The target was a flavin reductase from Micromonosporaceae, and the sequence used may represent one domain of it. Its binding site was a mostly helical surface, with hydrophobic side chains bordered by polar and charged ones.

Target sequence: MRPLWRCRVCGAQWPCQPARLALLVEYRADRTALLIYLSILMAEASAQLSQLNGSADAEDLIERFLSWARAR

Starting design, a 90-residue minibinder: MSKKKLSKEERKEIVKIVKQVFEVWEEALEKLDESLEKGRDISKALDKIQDQVDILEDYIDEMDDDLKDELKDDFKRFKKKLKKLKKKAD

Co-folded model of the target and the binder:
């Protein structure tokens, strides 16, 4: 999935819905650890996608990586 | 591997991302402080956050020198909070 941040199985932007579910299950006892993990991935993706596309909307990345995990 | 100079707009967006990361990490420190008050061992979690701070700092350093300078105080502030909690947990 790096550096394009797309799921090789389904072709959607990572984290795809199956990946989100798997992460919620894996981190079900430690949502804080999940958010720390996702926040560093978001920063990595921001840098890599900015290099590839020349644009990386912060609000889109925050929703993509963090919002679905905070709400649950 | 190597990064060209970022545009002004790109730096603004990355700064927003990094500030959001610090918001997440500061909330994590608050929850760890609560766990410490309940008598729980938080040393492993603090070490993990320290590792992630180092990783983020390396990403910023590779991206752009102006970006590094712009976020320098934010890193310093968070590292002080982390060090204070580590000392309390010690």
């Amino acid at each position: 999935m790096r550096p394009l941040w797309r799921c090789r199985v389904c072709g959607a932007q990572w984290p795809c819905q199956p990946a989100r579910l798997a992460l919620l299950v894996e981190y079900r006892a430690d949502r804080t650890a999940l958010l720390i993990y996702l926040s560093i991935l978001m920063a990595e993706a921001s840098a890599q996608l900015s290099q590839l596309n020349g644009s990386a909307d912060a609000e889109d990345l925050i929703e993509r990586f963090l919002s679905w995990a905070r709400a649950r | 591997m190597s990064k060209k100079k970022l545009s002004k707009e790109e730096r603004k967006e990355i700064v927003k991302i990094v500030k959001q990361v610090f918001e997440v990490w500061e909330e994590a420190l608050e929850k760890l402080d609560e766990s410490l008050e309940k008598g729980r061992d938080i040393s492993k979690a603090l070490d993990k956050i320290q590792d992630q701070v180092d990783i983020l700092e390396d990403y910023i350093d590779e991206m752009d020198d102006d970006l590094k300078d712009e976020l320098k105080d934010d890193f310093k502030r968070f590292k002080k909070k982390l060090k204070k909690l580590k000392k309390k947990a010690d």

All structures and binding effects described here were computed, and none was measured.

The binder's first helix made most of the initial interface. Its Ile17 sat among target Met42, Ala43, Ser46, Ala58 and Leu61, its Trp25 covered target Ile36 and Ile40, and its Glu27 formed a salt bridge with target Arg70. The second helix leaned on the same two isoleucines. Each round made substitutions in the template, meaning the best binder design up to that point.

## Round 1: E10L/I14S/K16E/I17L

With E10L/I14S/K16E/I17L in its first helix, the binder was predicted to bind more weakly, and the starting design remained the template. Originally Glu10 had touched target Gly54, Ile14 had grazed target Ser46 and Ser50, and Lys16 had rested on target Ala58. The variant could not be placed reliably, so its contacts were unknown. Glu16 may have been repelled by target Glu59, or leucine may have fitted poorly in the pocket that held Ile17.

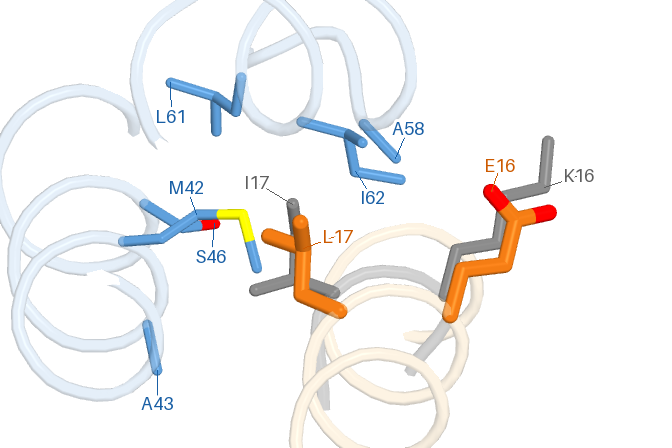
Binder substitutions I17L and K16E, with old side chains in gray, new ones in orange, and target residues including Met42, Ala58 and Leu61 in blue. Dashes in these pictures mark polar contacts in a single prediction; a bond that most other predictions lack is treated as absent in the text.

## Round 2: E13N/K16R

E13N/K16R gave a design predicted to bind more tightly, which became the template. Binder Glu13 had lain close to the like charge of target Asp57. Neutral Asn13 packed against that aspartate, kept a hydrogen bond to the backbone of target Ala58, and added others to target Ser55 and the Ala56 backbone. Binder Arg16 still touched Ala58 but also reached target Ile62 and formed a salt bridge with target Glu59. Both changes plausibly suited this acidic stretch, though their contributions could not be separated.

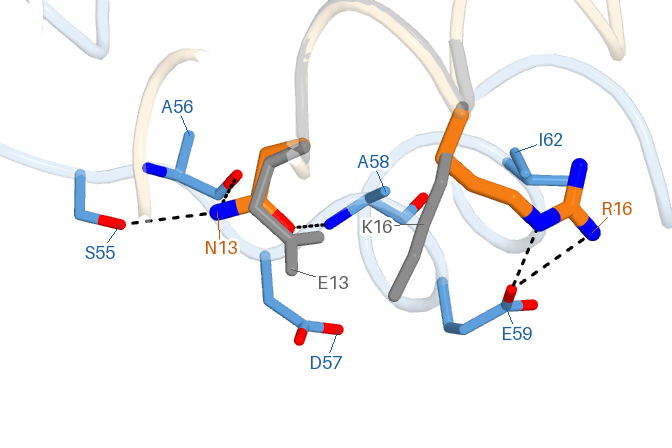
Binder substitutions E13N and K16R beside target Ser55, Ala56, Asp57, Ala58, Glu59 and Ile62.

## Round 3: E10L/I17L

The E10L/I17L variant was predicted to bind far more weakly and was dropped. No trustworthy pose emerged. In the template, Glu10 lay against target Gly54 and Ser55, a loop that might offer little to a leucine. Leucine also branches farther from the backbone than isoleucine, so at position 17 it may have had an unsuitable shape for the pocket despite its equal size.

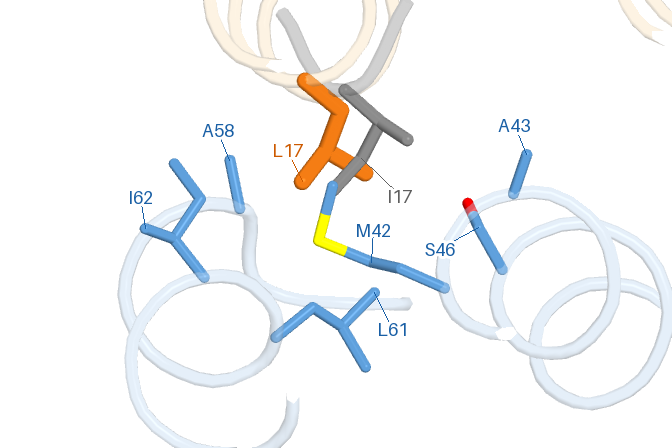
Binder substitution I17L among target Met42, Ala43, Ser46, Ala58, Leu61 and Ile62.

## Round 4: N13E/I55K/Y59F/F78V

Predicted binding was much weaker after N13E/I55K/Y59F/F78V, so the template stood. The complex was too uncertain to read. Restoring Glu13 could have revived the repulsion from target Asp57. Binder Ile55 and Tyr59 had both touched target Ile40, while Phe78, in the third helix, had no lasting target contact and might have mattered to the binder's fold.

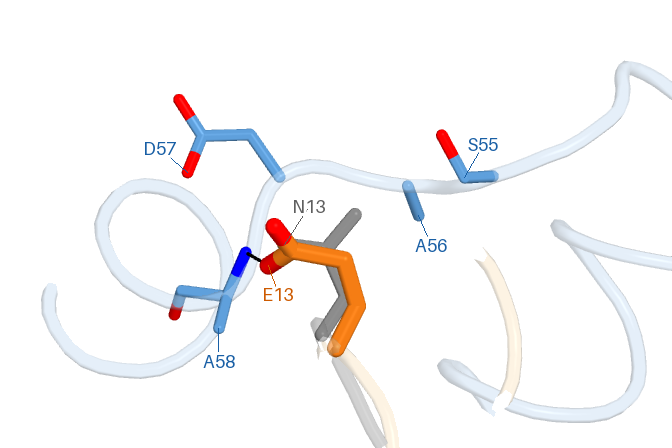
Binder substitution N13E next to target Ser55, Ala56, Asp57 and Ala58.

## Round 5: E10R/K31R

Carrying E10R/K31R, the binder was predicted to bind more weakly, and neither change was kept. Where Glu10 had simply touched target Gly54 and Ser55, Arg10 hydrogen-bonded to the backbone of target Ser50 and Gly54. Binder position 31 only brushed target Thr32 with either side chain. These contacts did not explain the loss, a reminder that added hydrogen bonds need not improve a design.

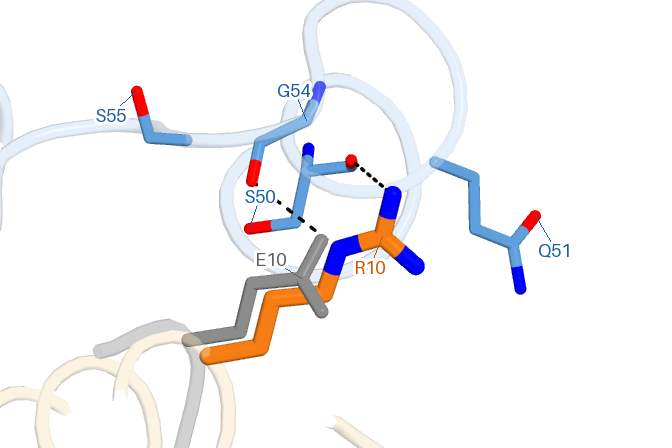
Binder substitution E10R near target Ser50, Gln51, Gly54 and Ser55.

## Round 6: E10Q/Q20V

The E10Q/Q20V design was predicted to bind more tightly and took over as the template. Binder Gln10 stayed against target Gly54 and Ser55 and gained a hydrogen bond to the backbone of target Ser50. Its amide can donate to a backbone carbonyl, which a charged glutamate cannot. Binder Val20 lost the glutamine's contact with target Met42 but presented a nonpolar surface to target Ile62. Either change could have supplied the benefit.

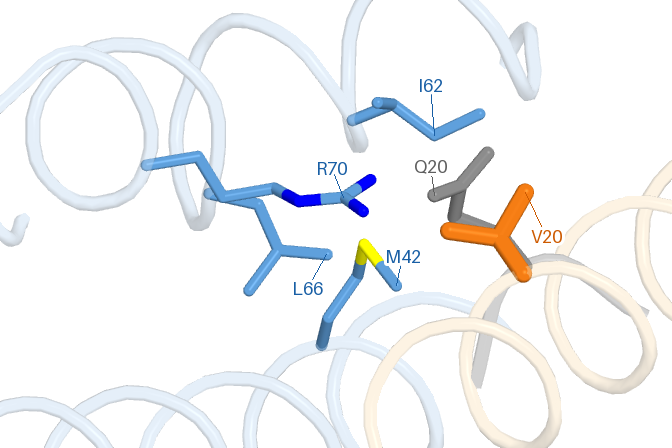
Binder substitution Q20V with target Met42, Ile62, Leu66 and Arg70.

## Round 7: I14V/E27D

I14V/E27D left predicted binding about the same and was not adopted. Binder Val14 grazed target Ser46, as isoleucine had. Asp27, one carbon shorter than glutamate, lost the salt bridge to target Arg70, which suggested that this pairing contributed little, unless the valine offset its loss.

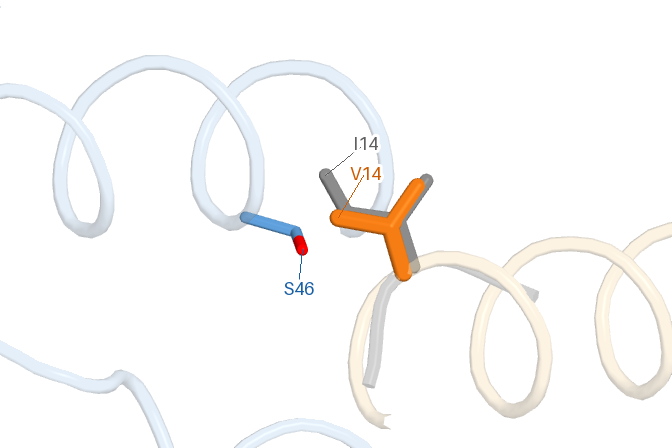
Binder substitution I14V opposite target Ser46.

## Round 8: K3F/N13Q

With K3F/N13Q, the binder was predicted to bind about as tightly as the template, which stayed in place. Phe3, in the binder's N-terminal loop, reached target Gln51, whereas lysine had made no stable contact. The longer Gln13 kept its hydrogen bond to target Ala58 but lost those to Ser55 and Ala56. A gain and a loss may have cancelled.

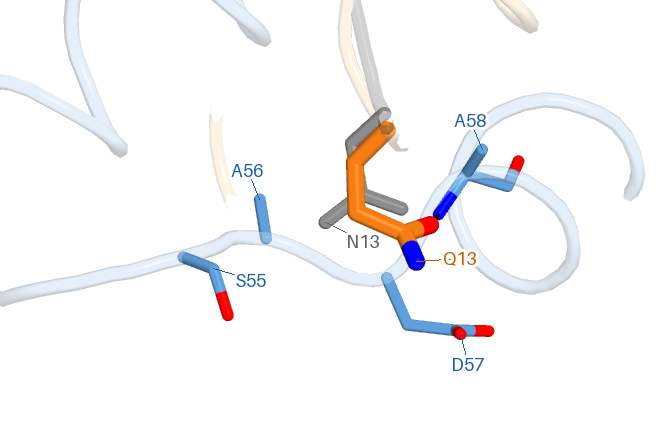
Binder substitution N13Q alongside target Ser55, Ala56, Asp57 and Ala58.

## Round 9: W25H/Q52G

W25H/Q52G tightened predicted binding, and both substitutions were carried forward. Binder His25 still covered target Ile36 and Ile40, although it lacked the tryptophan's hydrogen bond to target Ser39. Gly52, in the second helix, gave up most of the glutamine's contact with Ile40, and elsewhere binder Val20 now reached target Met42. Smaller side chains may have let the helices settle better against the target, but the contacts alone offered no clear explanation.

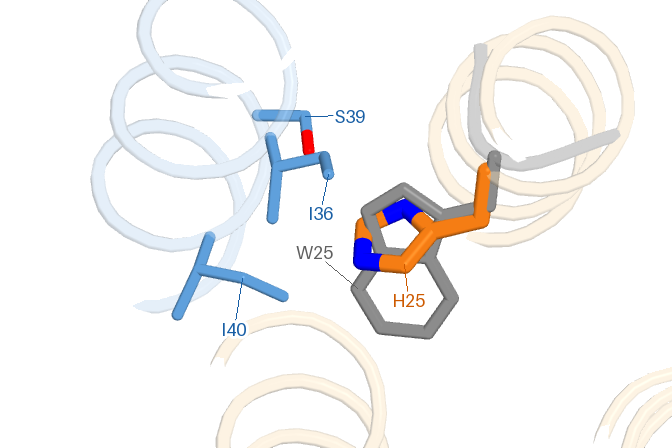
Binder substitution W25H facing target Ile36, Ser39 and Ile40.

## Round 10: I17F/I55M

A binder with I17F/I55M was predicted to bind far more weakly and was set aside. Its position on the target was unresolved. In the template, Ile55 only skimmed target Ile40, whereas Ile17 was closely surrounded. An aromatic ring too large for that pocket was therefore the likelier cause, though it was not tested alone.

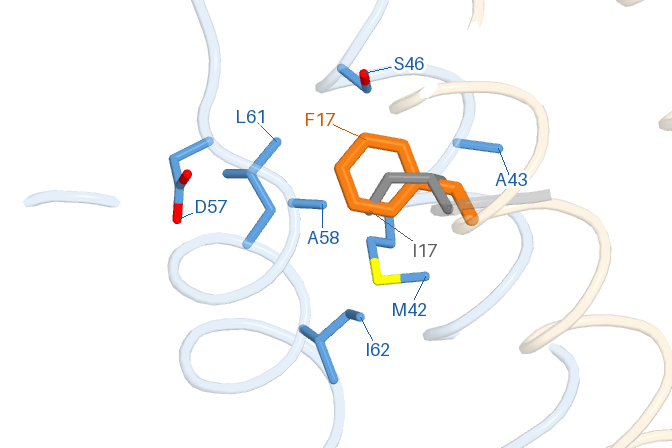
Binder substitution I17F amid target residues including Met42, Ala43, Ser46, Ala58 and Leu61.

## Round 11: I17V/A45T/I55K/D90Q

The combination I17V/A45T/I55K/D90Q was predicted to bind more tightly and became the template. Binder Val17 lost target Leu61 but retained Met42, Ala43, Ser46 and Ala58. Valine shares isoleucine's branch next to the backbone, which leucine and phenylalanine lack, so the pocket may have preferred that compact shape.

In the second helix, Thr45 began to brush target Ile36, and Lys55 lay more fully on target Ile40 than isoleucine had, presumably through its hydrocarbon stem. Binder position 90 made no persistent contact before or after. No single substitution could be credited.

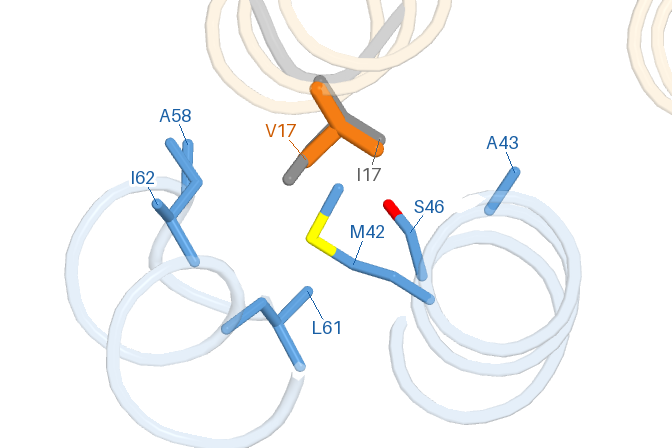
Binder substitution I17V with target Met42, Ala43, Ser46, Ala58, Leu61 and Ile62.

## Round 12: Q10E/G52W

After Q10E/G52W, the design was predicted to bind far more weakly, and the template was retained. Binder Gln10 had been hydrogen-bonded to the backbone of target Ser50 and Gly54, but Glu10 hardly reached them, consistent with the loss of a donor. Binder Trp52 made more contact with target Ile40 than glycine had, yet its bulk may have shifted the second helix, whose Tyr59 exchanged target Glu44 for Ala47.

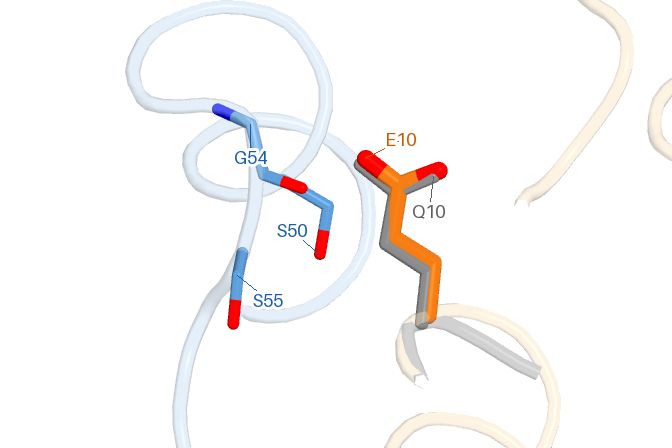
Binder substitution Q10E beside target Ser50, Gly54 and Ser55.

## Round 13: N13R/V24W/A28Y/L56I

N13R/V24W/A28Y/L56I sharply weakened predicted binding and was discarded. No dependable model of the complex resulted. Binder Val24 had fitted against target Leu35 and Ser39, and Ala28 against target Ile36, so large aromatics there may have held the helices apart. Replacing Asn13 also put its hydrogen bond to target Ala58 at risk, while binder Leu56 had only glanced off target Ala43.

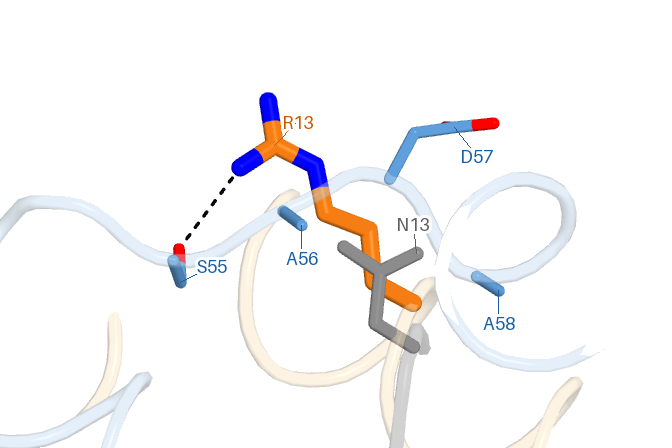
Binder substitution N13R near target Ser55, Ala56, Asp57 and Ala58.

## Round 14: K3F/Y59F/K76E

The K3F/Y59F/K76E variant was predicted to bind more tightly and replaced the template. Without the tyrosine hydroxyl, binder Phe59 kept target Ala43 and traded Glu44 for Ala47. Phe3 also settled on that alanine, which binder Met63 no longer touched. Nearby, binder Met1 gained target Gln51, and Leu6 gained target Ser50 and Gln51. Position 76 stayed out of the interface.

The two rings may have formed a hydrophobic patch that drew in the N-terminal loop. With Y59F and I55K now both accepted, N13E or F78V looked more likely to explain round 4, although the template had since changed.

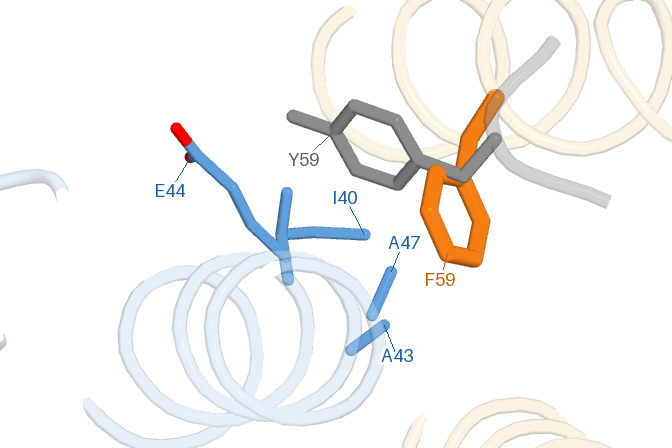
Binder substitution Y59F opposite target Ile40, Ala43, Glu44 and Ala47.

## Round 15: M1S/Q10H/H25I/G52Y

Predicted binding was essentially unchanged by M1S/Q10H/H25I/G52Y, and the template was kept. Binder Ser1 lost the methionine's contacts with target Ala47 and Gln51, and Ile25 held target Ile36 but not Ile40. His10 hydrogen-bonded to the target backbone at Gly54 instead of Ser50, while Tyr52 spread over target Ile36, Tyr37 and Ile40. Gains may have balanced losses, and a large ring at position 52 was evidently tolerable in this setting.

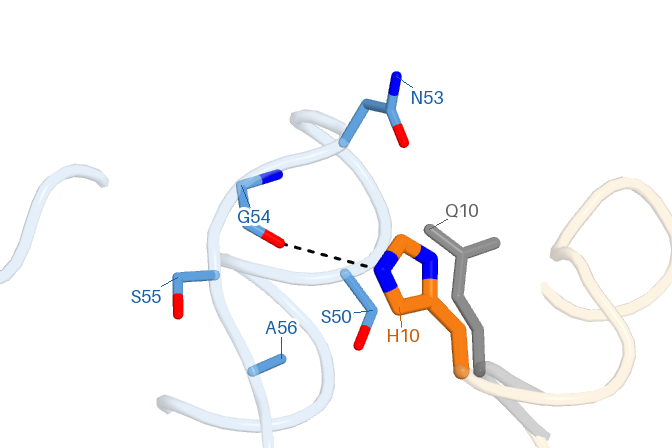
Binder substitution Q10H with target Ser50, Asn53, Gly54, Ser55 and Ala56.

## Round 16: E26D/K31E

E26D/K31E produced a binder predicted to bind more weakly, so it was not taken forward. Glu31 formed a hydrogen bond to target Thr32, which lysine had only grazed, and position 26 made no regular contact in either form. Binder Leu6 lost target Gln51. The local contacts did not account for the decline, though aspartate's low helix propensity or added negative charge near target Asp30 might have contributed.

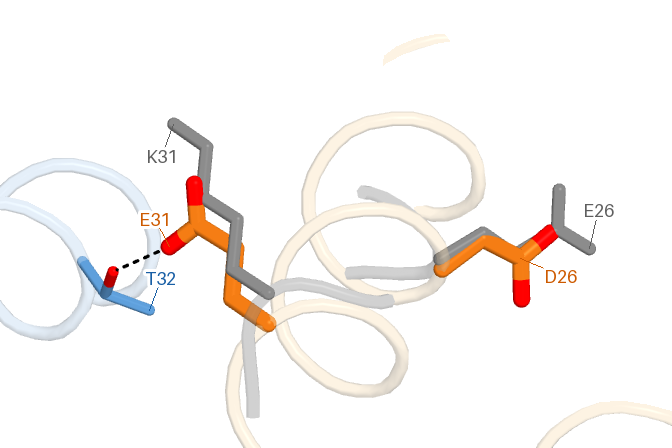
Binder substitutions K31E and E26D, shown with target Thr32.

## The resulting design

The best design was the template from round 14, which was predicted to bind far more tightly than the start. It carried K3F/E10Q/E13N/K16R/I17V/Q20V/W25H/A45T/Q52G/I55K/Y59F/K76E/D90Q.

Final sequence: MSFKKLSKEQRKNIVRVVKVVFEVHEEALEKLDESLEKGRDISKTLDKIQDGVDKLEDFIDEMDDDLKDELKDDFERFKKKLKKLKKKAQ

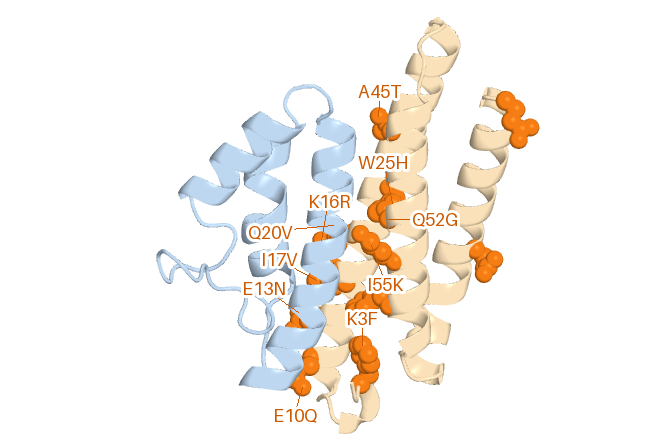
The whole final complex, with the target in pale blue, the binder in pale orange and side chains that differ from the start as orange spheres.

## What the predictions favored

Because substitutions always came in groups, preferences at single positions remained inferences. The predictions favored compact nonpolar side chains along the binder's first helix: Val17 in the pocket around target Met42, followed by Val20, Val21, Val24 and Ala28. Binder His25, Ile49 and Lys55 together covered target Ile36 and Ile40, and Phe3 and Phe59 met at target Ala47.

Around this core, they favored neutral hydrogen-bond donors at binder positions 10 and 13, facing the target backbone, and positive charge opposite the target's acids, with Arg16 at target Glu59 and Lys48 at target Asp30. They disfavored designs with leucine or phenylalanine at binder position 17, large aromatics at 24 and 28, acidic residues at 13 or 16, a charged residue at 10, or a replacement for Lys31.